Designing a minibinder for a pyridoxamine 5'-phosphate oxidase domain

How can a small helical protein fit a surface where aromatic rings and prolines lie beside charged groups and open backbone? That is the problem posed by this site on a pyridoxamine 5'-phosphate oxidase N-terminal domain-containing protein. Every structure here is predicted, and every binding outcome is inferred from those models rather than measured.

Target: MTTLPPSTHRLFETDSYATFITTNADGTPQVSLMWISRDGDDLVFGAEDFRVKTRNLRRDPRITVVVHDDRNTPEGLRQHLVVRGTVTFHGPDIVDEWAAFMDEQSHRYLGTDFPFPNRFTKTGVIGRIKPERVTGIGPWAG

Starting binder: MTKKETIKMYGQQFYDLLKAHVPDMTEEEVKAHAAGAEKALELRMPGVPEENDEGIPAKDPFVQKLLQIVSMFQ

Predicted structure:
């Protein structure tokens, strides 16, 4: 079982977007930017069940997540975290729980409760990424 | 440009970005989500005077964070 090194934790306390890389049915990558949070040694995110990324992950649960840092190594290299793992989903039909989850993330990213109309969606899922490999450039990679 | 006009401008930009990058989203959904973006801007800007709001720069970190939400709907 791979854990998230403590040096990664601050990346999940900021408003930085994560790059999500999932696998399309034809094997090509689907790339998007997402709000991301840490729950212990796992990463969690909110999505709707019908989105491309969710359908991809239900077919092939492998994900790569990249979070860019605003710090450089002593040598001047821009730091970034790469987490490879697998996703399981909680939901759909978790309206109140999803709204509360999205509000919490929204306070981190926007400073307010989640302002979009899908806050009350019945299609909301919470994805849980279990890390399997942690790489990149920074104190977490080495 | 007034605060209200600036909010509408970025709401329209959010609308345009959804149309371009989330083509499966219905017109009704796009409009509703653009209104959500306007709401986020309105809540962010209570400290900006109406008469001094010549617009929020395109590189404003909050606007960039807000507009990027379009990617989450893909």
């Amino acid at each position: 079982m791979t854990t998230l090194p403590p040096s990664t934790h601050r990346l999940f306390e900021t408003d930085s977007y994560a790059t999500f890389i999932t696998t399309n049915a034809d094997g090509t990558p689907q790339v998007s930017l997402m709000w991301i949070s840490r729950d212990g040694d796992d990463l969690v995110f909110g999505a709707e069940d019908f989105r491309v990324k969710t359908r991809n992950l239900r077919r092939d649960p492998r994900i790569t997540v990249v979070v860019h840092d605003d710090r450089n190594t002593p040598e001047g290299l821009r730091q970034h975290l790469v987490v490879r793992g697998t996703v399981t989903f909680h939901g759909p039909d978790i309206v109140d729980e999803w709204a509360a989850f999205m509000d919490e993330q929204s306070h981190r990213y926007l400073g307010t409760d989640f302002p979009f109309p899908n806050r009350f969606t019945k299609t909301g899922v919470i994805g849980r990424i279990k890390p399997e490999r942690v790489t990149g450039i920074g104190p977490w990679a080495g | 440009m007034t605060k209200k006009e600036t909010i509408k401008m970025y709401g329209q930009q959010f609308y345009d970005l959804l149309k371009a990058h989330v083509p499966d989203m219905t017109e009704e959904e796009v409009k509703a989500h653009a209104a959500g973006a306007e709401k986020a801007l309105e809540l962010r800007m209570p400290g900006v005077p109406e008469e001094n709001d010549e617009g929020i720069p395109a590189k404003d970190p909050f606007v960039q964070k807000l507009l990027q939400i379009v990617s989450m709907f893909q």

Each mutant is built on, and compared with, the working design, meaning the best so far. Its swaps are dropped unless stated otherwise.

Q: Binder G36 in helix 2 grazes target P115 and F116. In helix 3, K65 salt-bridges target D15, and I69 touches target W35, L110 and F116. What does G36W+K65N+I69Y do to affinity?

A: It sharply reduces predicted affinity. W36 gains packing, but N65 trades the salt bridge for hydrogen bonds and Y69 leaves target L110. Lost charge pairing or added bulk may be responsible.

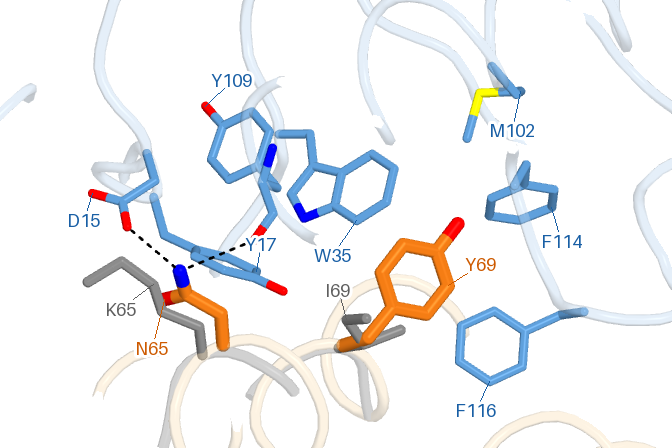
K65N+I69Y near target D15, Y17, W35 and F116, with old side chains gray, new ones orange and target residues blue. Only one of the repeated predictions is pictured each time, with dashes for its possible hydrogen bonds; the text follows the consensus of the predictions, so the two can differ.

Q: Binder H33 lies against target F116 and P117, A37 skims F116, F62 meets target L110, and K65 pairs with target D15. Is binding increased, decreased or unchanged by H33N+A37G+F62I+K65R?

A: Greatly decreased, by prediction, with no reliable placement of the binder. Removing two rings may cost packing, and glycine may loosen helix 2.

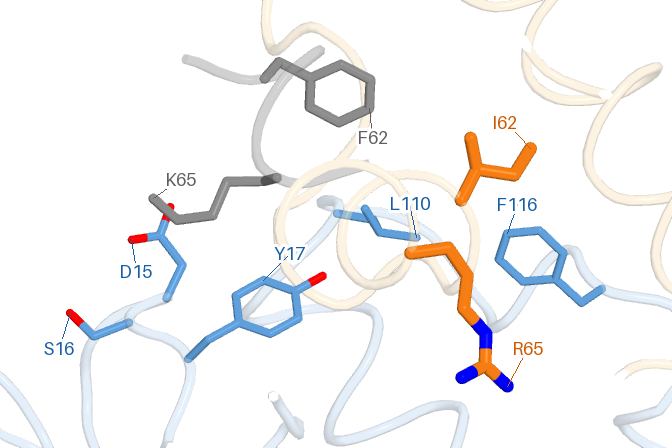
K65R+F62I laid onto the earlier pose, near target D15, Y17 and L110.

Q: Binder M72 nestles against target Y17, M34 and W35, while Q74 pairs its backbone with that of target V52. Would M72E+Q74E make a poorer binder?

A: Yes, a far poorer one is predicted, and its position is uncertain. A negative charge probably suits methionine's greasy surroundings badly.

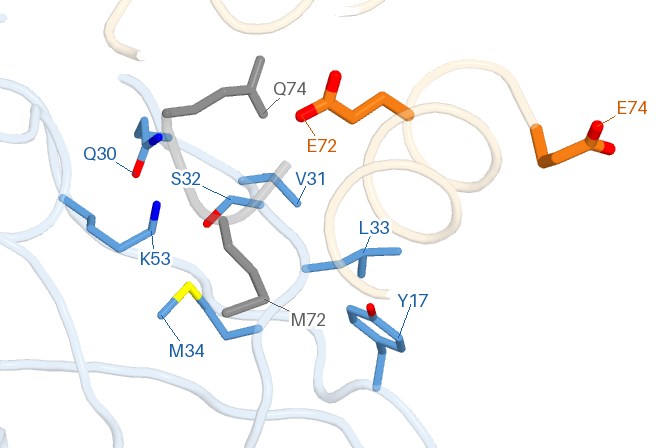
M72E+Q74E laid onto the earlier pose, near target Y17, M34 and K53.

Q: In the binder's loops, V22 brushes target R51 and F73 rests against it. How does V22E+F73L affect affinity?

A: Computed affinity falls steeply, although E22 forms a salt bridge with target R51 and L73 keeps the old contacts. Perhaps an exposed charge pair cannot repay the loss of a ring.

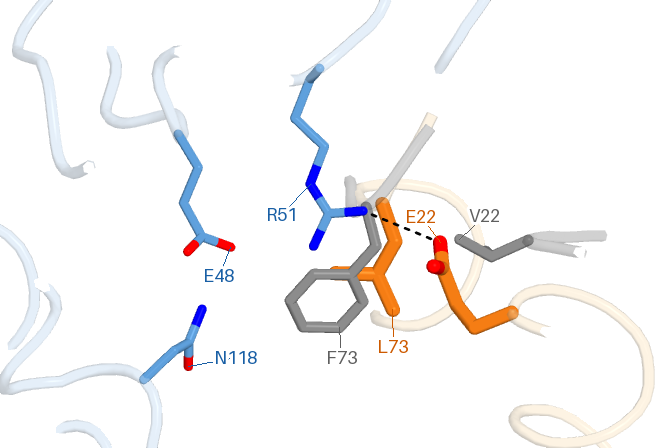
V22E+F73L near target E48, R51 and N118.

Q: Binder A32 touches target P117, K39 grazes target P115, and F73 meets target R51. How would you classify A32S+K39R+F73R?

A: As a large decrease in predicted binding. No dependable complex emerges, but repulsion between the new R73 and target R51 is plausible.

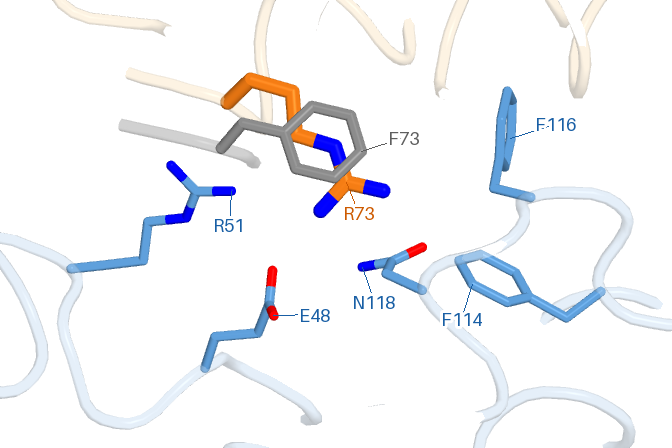
F73R near target R51, F116 and N118.

Q: Binder Q68 touches target Y17 and L33, while I69 and M72 both reach target W35. Suppose Q68W+I69L+M72Q were present: would binding suffer?

A: Yes, the prediction is worse. W68 and L69 keep the same partners, while Q72 adds hydrogen bonds to target backbone but leaves target Y17. Those bonds may not replace methionine's nonpolar packing.

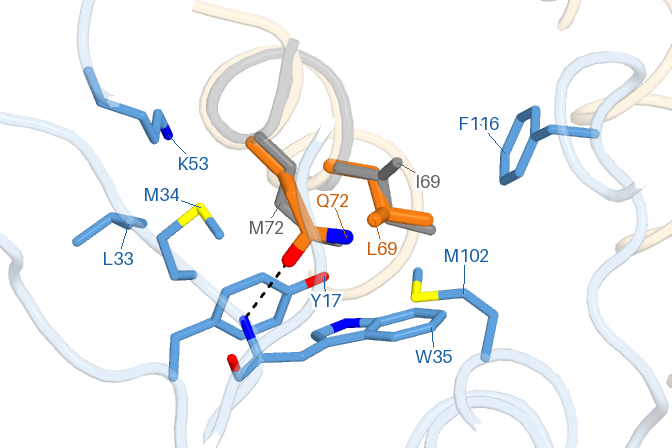
I69L+M72Q near target Y17, L33, M34 and W35.

Q: Binder A32 and A40 sit against target P117 and P115 respectively, with K39 just reaching P115. What does A32W+K39Y+A40Y do to affinity?

A: It greatly reduces expected affinity and leaves the binding mode unresolved. Three large rings may crowd helix 2 away from the target's prolines.

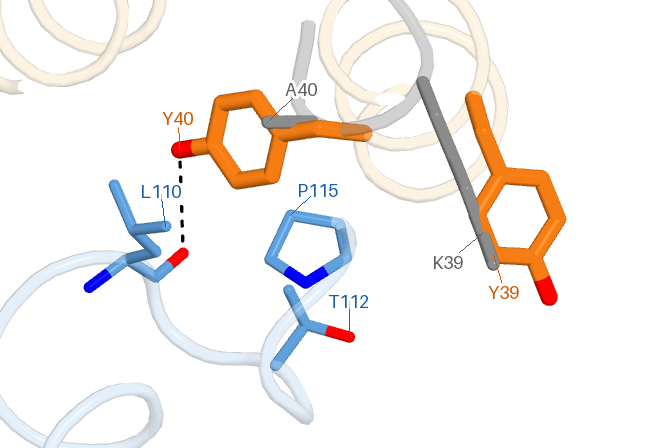
K39Y+A40Y near target L110, T112 and P115.

Q: Binder V22 is in faint contact with target R51, and Q74 bonds to the backbone of target V52. Does V22Q+Q74V increase binding, decrease it or leave it unchanged?

A: Modelled binding decreases greatly. Q22 hydrogen-bonds to target R51, but V74 loses the backbone pairing and binder S71 leaves target L33, suggesting a loosened tail.

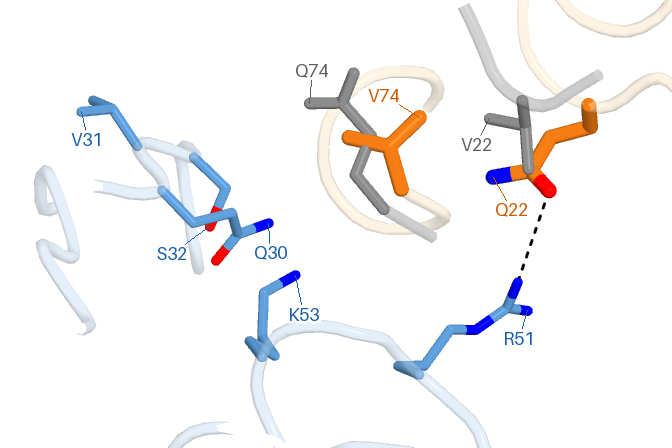
V22Q+Q74V near target Q30, R51 and K53.

Q: In helix 2, binder V30 has no lasting target contact, H33 meets target F116 and P117, and G36 skims target P115 and F116. Would V30I+H33Y+G36A give a poorer binder?

A: No, a better one is predicted, and it becomes the working design. Y33 adds packing and a hydrogen bond with target N118, while binder A36 and L66 settle against target F116. A longer ring and a helix-friendly methyl probably improve the fit, though no swap is tested alone.

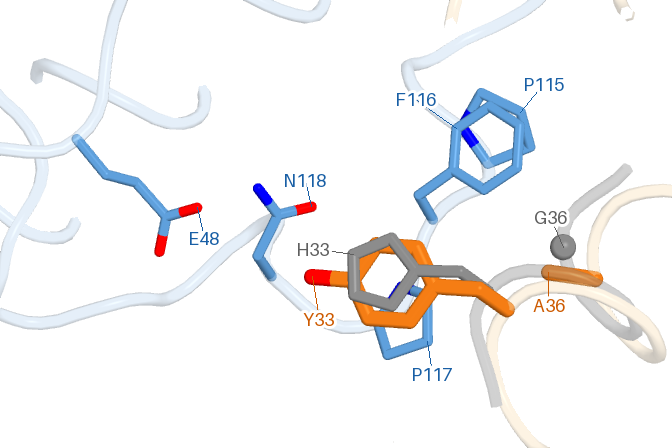
H33Y+G36A near target P115, F116, P117 and N118.

Q: Binder L66 touches target L110 and F116, while F73 and Q74 hold target R51 and V52. What happens to affinity with L66Y+F73K+Q74H?

A: It is predicted to drop sharply, with no trustworthy arrangement. Tyrosine may crowd the interface, and lysine may repel target R51.

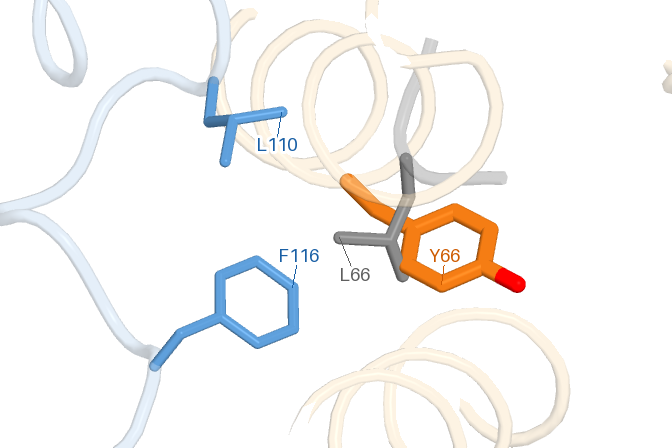
L66Y laid onto the earlier pose, near target L110 and F116.

Q: Binder F14, in helix 1, leans on target F116, which A37 only brushes. How would you classify F14L+A37M?

A: Predicted binding is about unchanged, so the working design stays. Both new residues merely graze target F116, and gains and losses elsewhere may cancel.

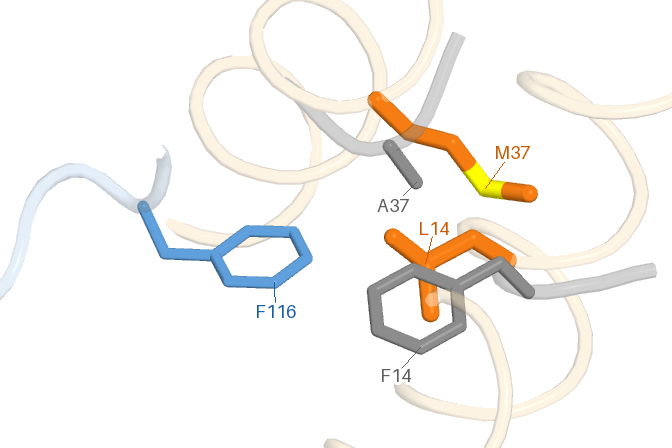
F14L+A37M near target F116.

Q: Binder F14 and L66 both contact target F116, and A40 meets target P115. Would F14Q+A40E+L66V weaken binding?

A: Yes, severely in the prediction, which finds no convincing placement. Polar swaps and a shorter side chain probably strip nonpolar cover from this target loop.

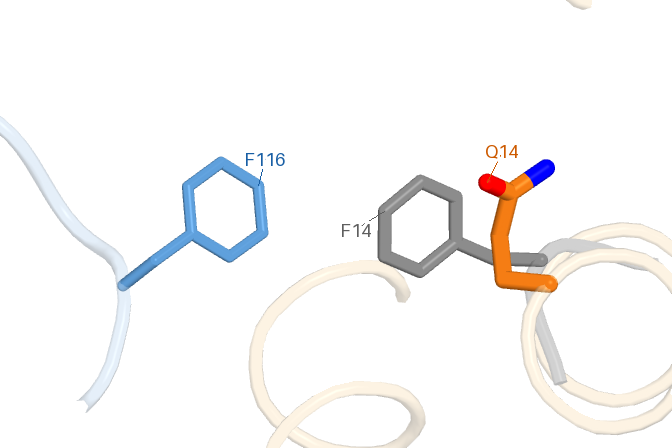
F14Q laid onto the earlier pose, near target F116.

Q: Binder A34, in helix 2, makes no consistent target contact, while I69 touches target W35, L110 and F116. What does A34V+I69V do to affinity?

A: It raises predicted affinity, and both swaps are kept. V69 still meets target W35 and F116, and its backbone hydrogen-bonds to target Y17. Binder R44 bonds to the backbone of target L110. The smaller side chain may let helix 3 seat better, though V34 could help indirectly.

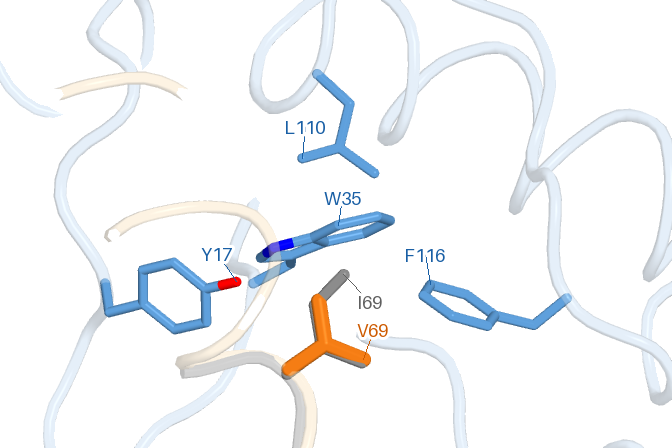
I69V near target Y17, W35, L110 and F116.

Q: Binder K31 has no regular target partner, A37 grazes target F116, Q68 touches target Y17 and L33, and F73 meets target R51. Is binding increased, decreased or unchanged by K31Q+A37L+Q68N+F73W?

A: Increased, by prediction, and all four join the working design. W73 spans target R51 and F116, N68 keeps only target Y17, and Q31 and L37 add no contacts. The broader ring linking two target loops is a likely but unproven cause.

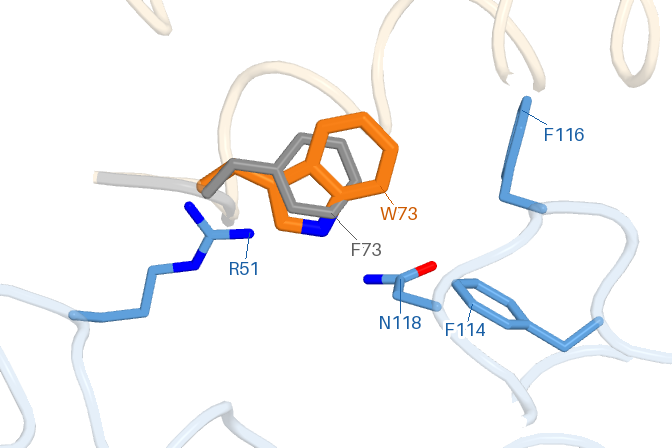
F73W near target R51, F114, F116 and N118.

Q: Binder P46 and V48 lie in a loop without steady target contact. Would P46A+V48I make a poorer binder?

A: Yes, a poorer one is expected. Neither new residue engages the target, so direct contacts do not explain it. Binder R44 loses its packing against target T112, perhaps because the loop shifts.

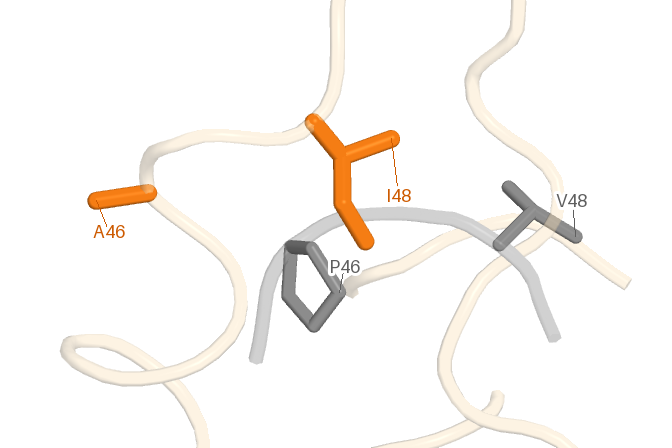
P46A+V48I, with the old binder laid onto the new pose.

Q: Binder N68 touches target Y17, V69 and M72 flank target W35, and W73 spans target R51 and F116. What does N68T+V69M+M72F+W73F do to affinity?

A: It reduces computed affinity. T68 adds target L33 and F73 keeps both partners, but M69 exchanges target L110 for F114, and F72 leaves target Y17. Extra bulk around target W35 may spoil the fit.

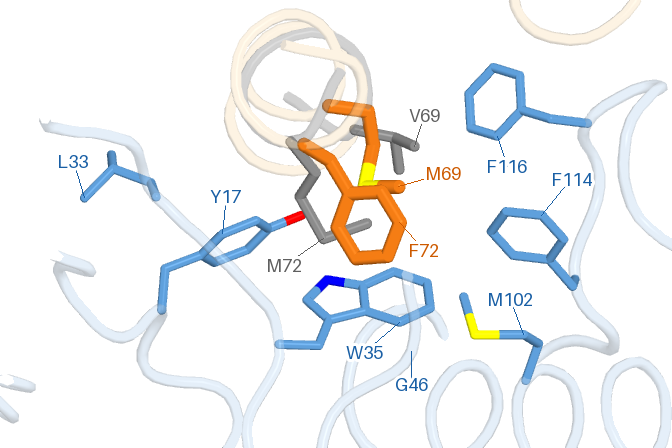
V69M+M72F near target Y17, W35, F114 and F116.

The best design carries V30I+H33Y+G36A, A34V+I69V and K31Q+A37L+Q68N+F73W. It is predicted to bind far better than the start, with a confidently modelled interface.

Final binder: MTKKETIKMYGQQFYDLLKAHVPDMTEEEIQAYVAALEKALELRMPGVPEENDEGIPAKDPFVQKLLNVVSMWQ

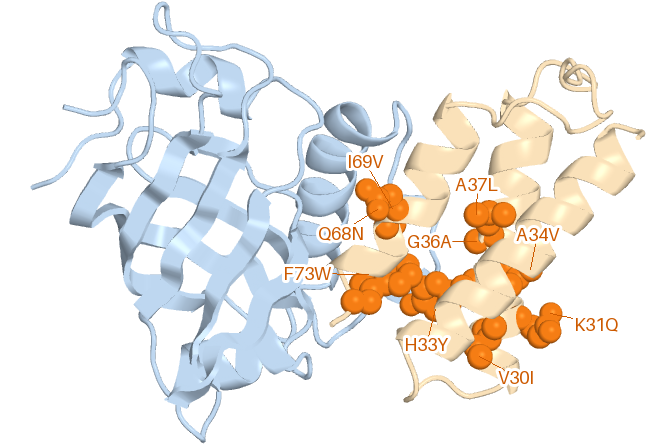
The final complex, with the target pale blue, the binder pale orange and side chains that differ from the start as orange spheres.

What does this target want? The predictions favor nonpolar cover around target F116, supplied by binder F14, Y33, A36, L66, V69 and W73, although leucine appears tolerable at 14. They favor a ring that can hydrogen-bond at binder position 33, a small residue at 36, and compact valine at 69 with flexible methionine at 72 against target W35. In the tail, they favor a broad aromatic at 73 beside target R51, and Q74 with its backbone paired to target V52.

They disfavor charge at binder positions 72 and 73, large rings crowded along the target's prolines, added bulk at 66 or 69, and changes to the loop around binder P46. Extra hydrogen bonds or salt bridges do not guarantee a better prediction. Because the swaps come in groups, each of these preferences remains an inference.